# Side chains at the interface of a minibinder and a MutT-like protein

The target is a MutT-like protein from Symbiobacterium, or possibly one domain of it. The site is mostly loops and strands, with a proline-rich stretch and several charged side chains.

Target sequence: MEMAGVFRRERGCARMGRAYAGYPMPSCHALIRDGDRVLLVQRATPPLQGYWGLPGGRVELGETVEQALLREVREETGLQVDIERYLGYIDAIDRDEAGRVRYHYVVHYFTARPAGGSLRAADDAADARWVALSEVGGLPLTDAVQLCLNWDRQEAPPRAGAD

Starting binder, 73 residues: MSARELKRRLHEAFQRQKSVSDEIKRGFAFMLDQIEKKYGADSPEALAAIRKLGEWYEGEYPSEEMAAILAEQ

The two are predicted to dock like this:
Amino acid sequence: MEMAGVFRRERGCARMGRAYAGYPMPSCHALIRDGDRVLLVQRATPPLQGYWGLPGGRVELGETVEQALLREVREETGLQVDIERYLGYIDAIDRDEAGRVRYHYVVHYFTARPAGGSLRAADDAADARWVALSEVGGLPLTDAVQLCLNWDRQEAPPRAGAD
Amino acid sequence: MSARELKRRLHEAFQRQKSVSDEIKRGFAFMLDQIEKKYGADSPEALAAIRKLGEWYEGEYPSEEMAAILAEQ
């Protein structure tokens, strides 16, 4: 469940994340790898405070998804990246007790690799860190991290592409 | 009510909420555990922190059961 919490109040996403907007909102996140390490950002606020997730956020009006991804990664981590490939998307739908849709994000995921910049956490993130793949299982991870790691692993050497 | 008892009751009440995703439920449980790690299971600091956390979650994910627990002294 990618939408364990709302994206508003995080960088790039907080500006327009109104509950009950009446339309789905696009967002994007990157699994950024450097060898056997992945770049994770630690959430500073509830829900999921302390969990490690993928950098990314909402697509703003007038941006392509790729432009939004590059902007969000730079804002959250200080890095410039080259987008490698598209991993896929999910519908992240959050309903209230009456069954009404409170939030609906269409979340796009990519792989990417570092191309410049210096790693730093944004002011409103608790941390940003390269984490060895052998060590990610010891961290509290958002569902999106595990989903993307699974997609990336399953599509690497034995698979021809996404279904 | 002790910190240990408040933690248990809030955890159970939040877990029963059908409209809340499993990921959010795990996040609440994680934070309750972090409070216990930081302040111990039954300190006044733990009690205050658990109450504050519960109030934030009840506000974002309204629950009559949670609200009733938080209203108790």

The structures and binding effects described here are all computer predictions, not bench measurements.

At the start, the binder's second helix lies along target residues Pro47 to Tyr51 and reaches the target's Pro140 and Asp143. Its third helix meets the target's Pro46 and Pro47, and its loop residue Ser19 contacts the target's Asp96 and Glu97. Every mutation is made in the binder, and each mutant is built on and compared with the best design so far.

## The second helix, between target Pro47 and Asp143

Arg26Tyr ranks far lower than the starting design. The arginine forms a salt bridge with the target's Asp143, which a neutral ring cannot reproduce. The mutant has no reliable predicted placement on the target, so its contacts are unknown, but the lost charge pair is a likely cause.

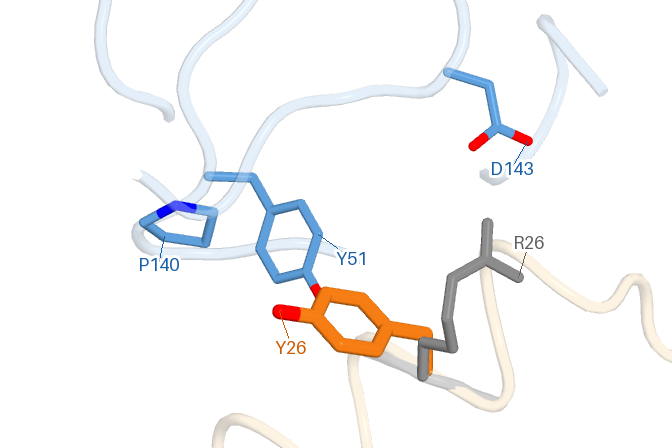
Arg26Tyr overlaid on the earlier pose near target Tyr51, Pro140 and Asp143, with the old side chain gray, the new one orange and target residues blue. In every panel, a dashed line is a polar contact in that particular model; some don't hold up in repeat predictions, and the text doesn't count them.

Gln17Asn, Lys18Asn and Arg26Ile together are expected to hurt badly. The two loop residues only graze the target's Glu97, whereas isoleucine removes the salt bridge. That makes position 26 the main suspect, though the mutant docks too uncertainly to show it.

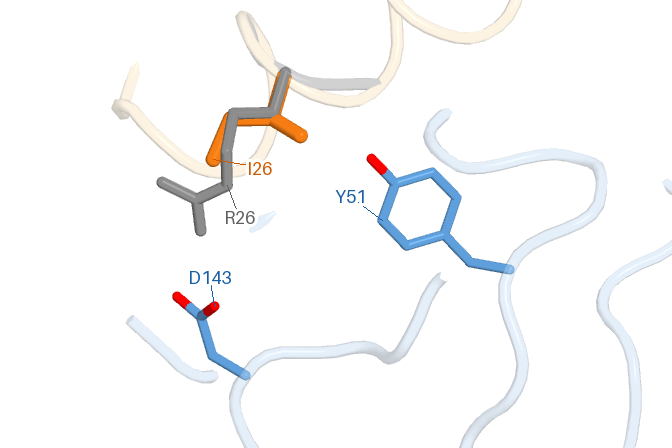
Arg26Ile overlaid on the earlier pose, beside target Tyr51 and Asp143.

Ile24Val also ranks far lower. The isoleucine rests against the target's Pro47, and with valine no convincing complex emerges. Losing just one carbon may loosen a close hydrophobic fit, although that contact hardly explains so large an effect.

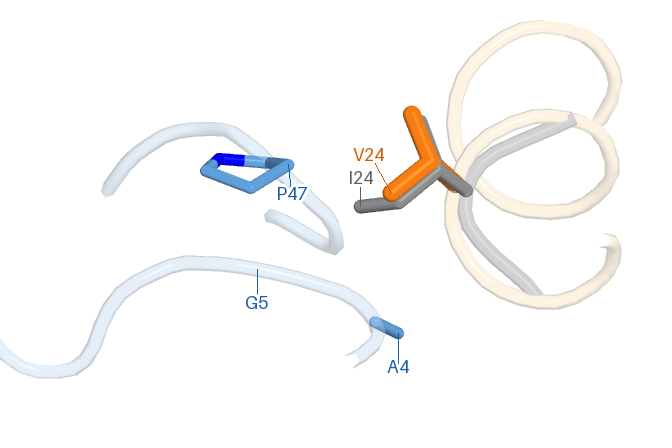
Ile24Val overlaid on the earlier pose, with target Ala4, Gly5 and Pro47.

Combining Glu23Ala, Glu60Asp and Tyr61Trp is expected to hurt greatly. The binder's Glu23 lies against the target's Leu48 and Asp143 and hydrogen-bonds to the Asp143 backbone, while the other two residues only brush the target. Alanine removes a close pairing of negative charges but also that hydrogen bond. The pose is unresolved, and no single mutation can be blamed.

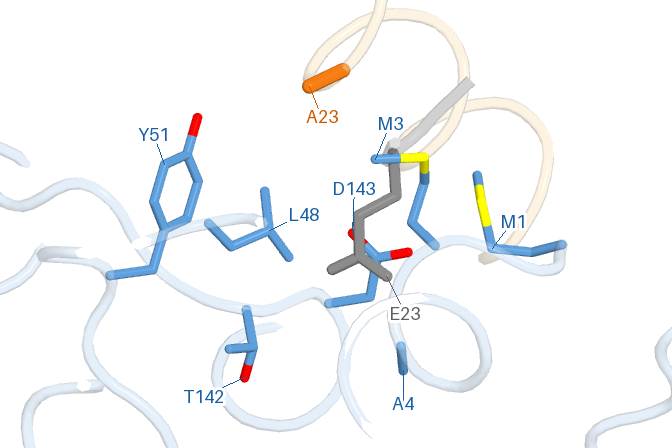
Glu23Ala among target residues including Leu48, Tyr51, Thr142 and Asp143.

## The target's Pro46 to Tyr51 stretch and the helices facing it

Met31Gln ranks far higher. Methionine simply leans on the target's Gln49, while glutamine keeps that contact and adds a hydrogen bond to it. The binder's Tyr61 also settles against the target's Arg102. An amide of similar length probably suits this polar neighbour better than a greasy side chain. This becomes the best design so far.

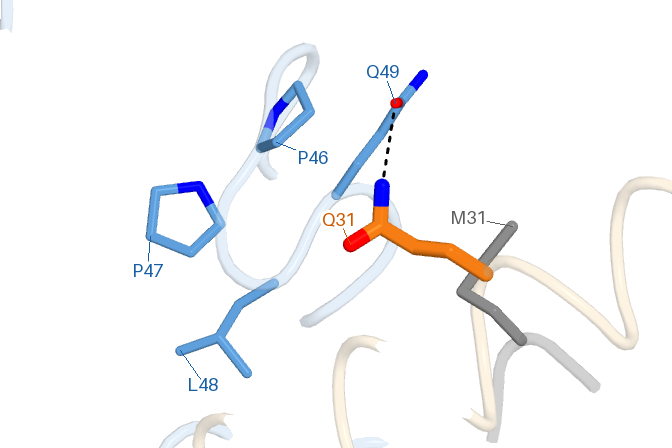
Met31Gln beside target Pro46, Pro47, Leu48 and Gln49.

Glu58Tyr leaves the ranking about level and is not kept. Neither side chain makes a lasting contact with the target, which probably explains why such different chemistry matters so little.

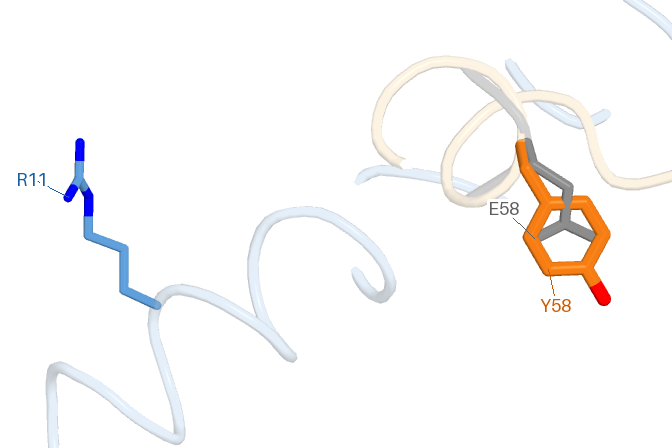
Glu58Tyr with target Arg11.

The mutant carrying Glu23Lys, Gly27Ala and Phe30Ser ranks far lower. It reverses the charge at 23, adds a methyl where glycine skims the target's Leu48 and Tyr51, and removes a ring that covers the target's Gly50, Tyr51 and Pro140. Any of these could explain why it finds no dependable position.

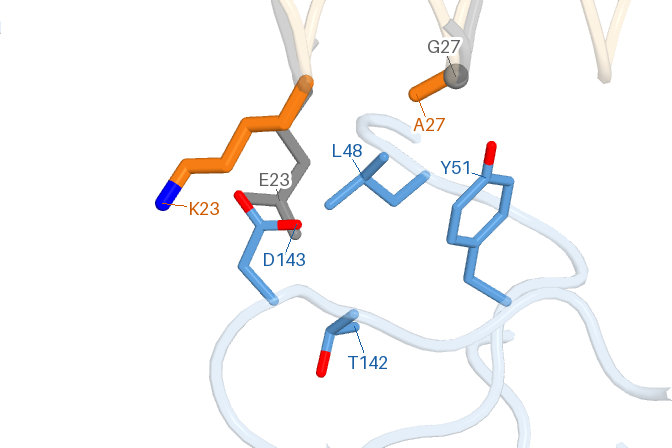
Glu23Lys and Gly27Ala overlaid on the earlier pose, near target Leu48, Tyr51, Thr142 and Asp143.

Ile24Val, Arg26Lys and Glu60Gln together are expected to hurt. The binder adopts a different pose, in which Val24 lies on the target's Glu135 and Gly137 rather than Pro47 and Leu48. Its Gln60 touches the target's Val136 and hydrogen-bonds to Arg153 and the Leu133 backbone. Its Lys26, though still positive, holds no steady contact. The new interactions apparently do not make up for the old ones.

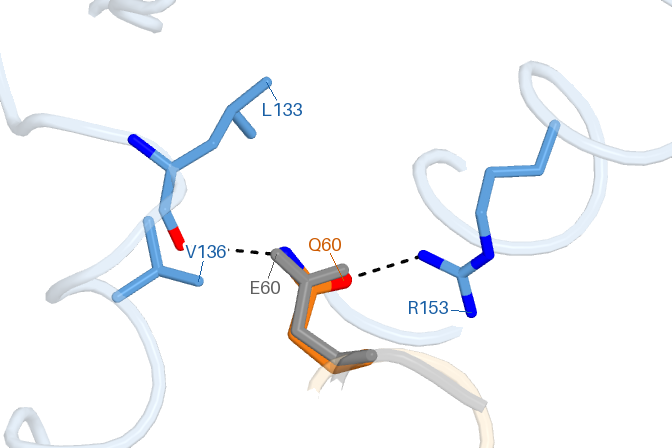
Glu60Gln with target Leu133, Val136 and Arg153, the old binder overlaid on the new pose.

Phe30Tyr, Gln31Glu and Glu58Gly together are expected to help. The tyrosine covers the same target residues as the phenylalanine, and position 58 still makes no regular contact. The binder's Glu31 now lies against the target's Leu48 and Gln49 and hydrogen-bonds to the backbone of both, a natural role for a carboxylate facing backbone NH groups. The binder's Tyr57 also gains a hydrogen bond to the target's Leu48 backbone. These bonds plausibly explain the gain, but no mutation is tested separately. All three are carried forward in the best design so far.

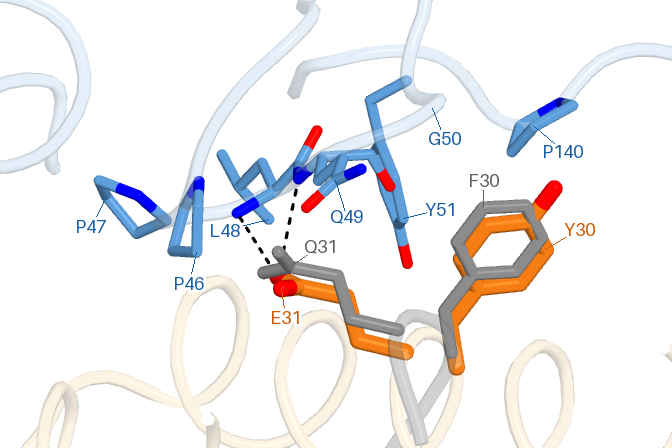
Gln31Glu and Phe30Tyr along target Pro46 to Tyr51, with Pro140.

## Around target Asp143, Pro47 and Tyr103

With Ser21Val, Glu23Arg and Arg26Lys, the binder ranks far lower. The serine has no steady target partner, but the other two residues both engage the target's Asp143. Two positive side chains might seem ideal beside an aspartate, yet no credible pose results, suggesting that geometry matters as well as charge.

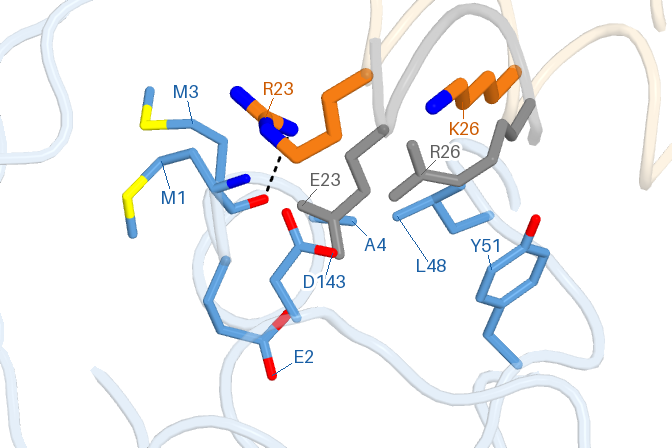
Glu23Arg and Arg26Lys among target residues including Leu48, Tyr51 and Asp143.

Ile24Asp, Arg26Lys and Glu60Met are together expected to hurt severely. A charge replaces the hydrophobic contact with the target's Pro47, and lysine lacks arginine's broad hydrogen-bonding tip. Methionine also gives up the hydrogen bond that the binder's Glu60 now makes to the target's Tyr103. The docking is too uncertain to separate these costs.

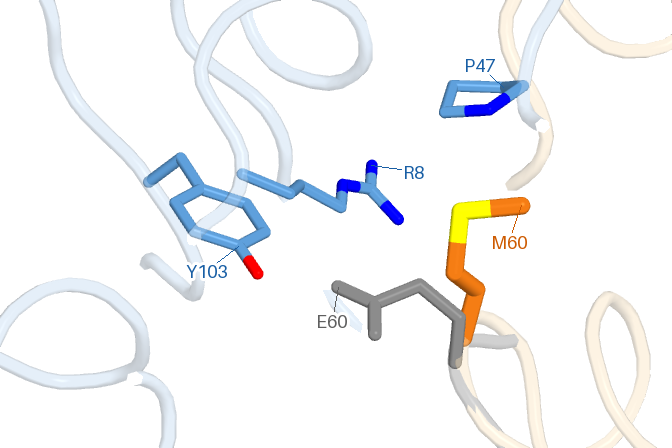
Glu60Met overlaid on the earlier pose, near target Arg8, Pro47 and Tyr103.

Gln17Arg, Arg26His and Tyr57Met put the binder far lower in the ranking, again without a trustworthy complex. Histidine is shorter than arginine and mostly neutral, making it a poor salt-bridge partner for the target's Asp143. Methionine loses both the ring against the target's Pro46 and Pro47 and the hydroxyl available to the Leu48 backbone. Either could contribute.

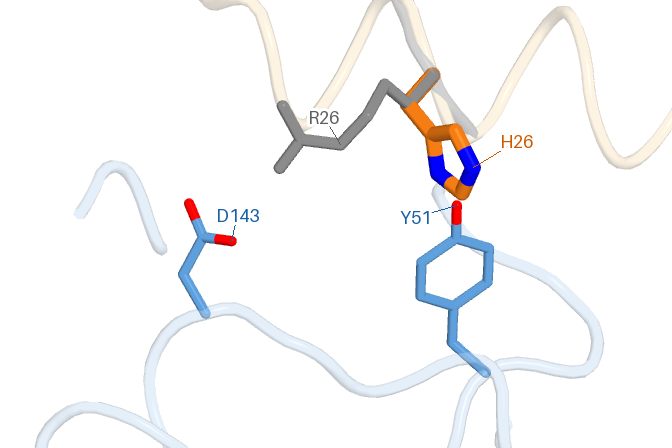
Arg26His overlaid on the earlier pose, beside target Tyr51 and Asp143.

A mutant with Tyr30Gln, Glu31Asp and Trp56Arg ranks far lower too. It loses two aromatic rings, one on the target's Gly50, Tyr51 and Pro140, the other on Pro46 and Pro47. The shorter aspartate may also fail to reach the target's backbone. With no clear placement, these explanations remain tentative.

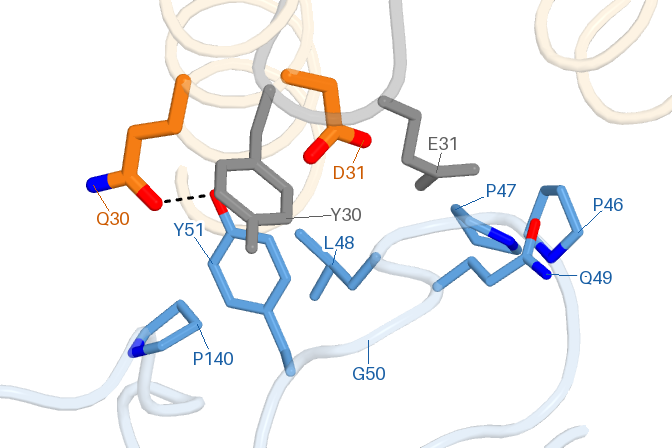
Glu31Asp and Tyr30Gln along target Pro46 to Tyr51, with Pro140.

Glu23Arg on its own is expected to hurt greatly. Although it removes the like-charge pairing with the target's Asp143, the binder no longer docks convincingly. The glutamate's backbone hydrogen bond and fit against the target's Leu48 seem to outweigh any repulsion.

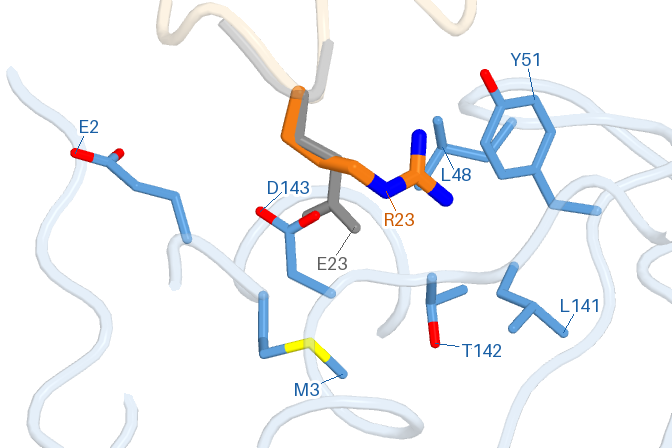
Glu23Arg overlaid on the earlier pose, with target residues including Leu48, Thr142 and Asp143.

## The binder's loop and its flanking contacts

Gln17Arg alone is expected to make little difference and is not kept. Where glutamine just grazes the target's Glu97, arginine lies against it and forms a salt bridge. A charge pair between flexible loops may gain little over contact with water. This also points to the other two mutations as the trouble in the earlier Gln17Arg combination.

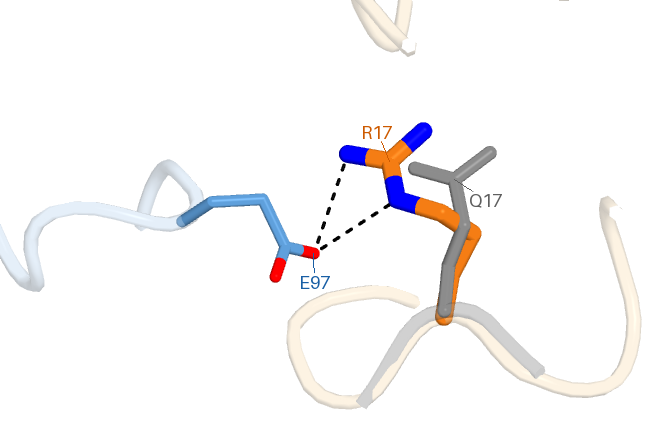
Gln17Arg beside target Glu97.

Glu23Tyr, Glu31Asp and Glu60Phe together rank far lower. All three glutamates hydrogen-bond to the target: at the Asp143 backbone, the Leu48 and Gln49 backbone, and Tyr103, respectively. Two bulky rings and a shortened acid probably cannot preserve that arrangement, though the prediction offers no firm pose to check.

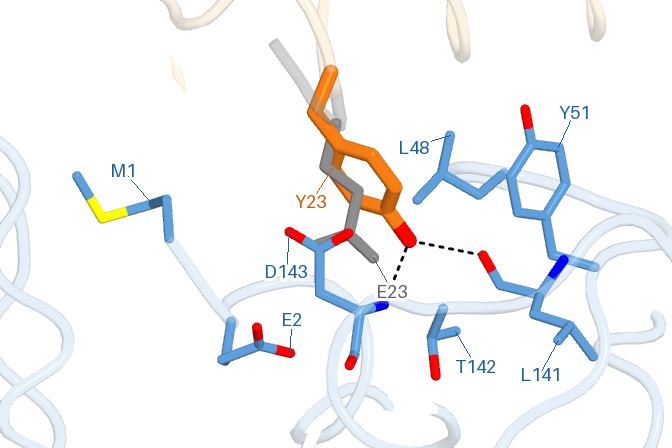
Glu23Tyr among target residues including Leu48, Tyr51, Thr142 and Asp143.

Gln17Ser, Tyr57Phe and Glu60Ala are expected to hurt considerably, ranking far lower. Position 17 has little contact to lose. Phenylalanine keeps the ring but cannot hydrogen-bond to the target's Leu48 backbone, and alanine cannot bond to its Tyr103. The binder's placement becomes uncertain, and either loss may be responsible.

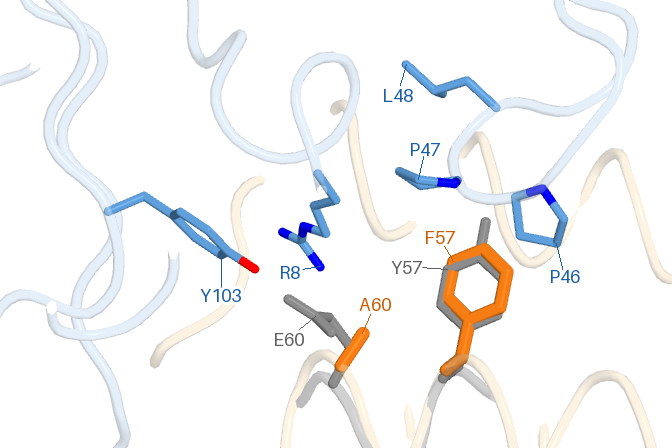
Glu60Ala and Tyr57Phe overlaid on the earlier pose, with target Arg8, Pro46, Pro47, Leu48 and Tyr103.

## The interface as a whole

The best design overall carries Phe30Tyr, Met31Glu (by way of glutamine) and Glu58Gly. It ranks far higher than the start, and its interface is predicted with confidence.

Final binder: MSARELKRRLHEAFQRQKSVSDEIKRGFAYELDQIEKKYGADSPEALAAIRKLGEWYGGEYPSEEMAAILAEQ

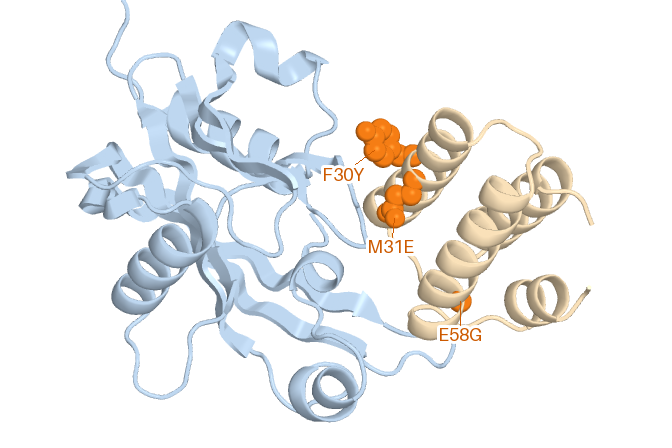
The final complex, with the target pale blue, the binder pale orange and side chains that differ from the start as orange spheres.

The predictions favor three binder residues that each resist a single substitution: Glu23 at the target's Asp143 backbone, Ile24 on its Pro47, and Arg26 paired with its Asp143 side chain. At binder position 31, they favor a glutamine or glutamate that can hydrogen-bond to the target around Gln49.

With less certainty, since the evidence comes from combined mutations, they favor aromatic rings at binder positions 30, 56 and 57, covering the target's prolines and Tyr51. The same caution applies to keeping the binder's Tyr57 hydroxyl and its Glu60, which bonds to the target's Tyr103. Binder positions 17 and 58 appear more forgiving.

The predictions argue against shortening the binder's Ile24, replacing its Arg26, or making position 23 positive merely because an aspartate is nearby.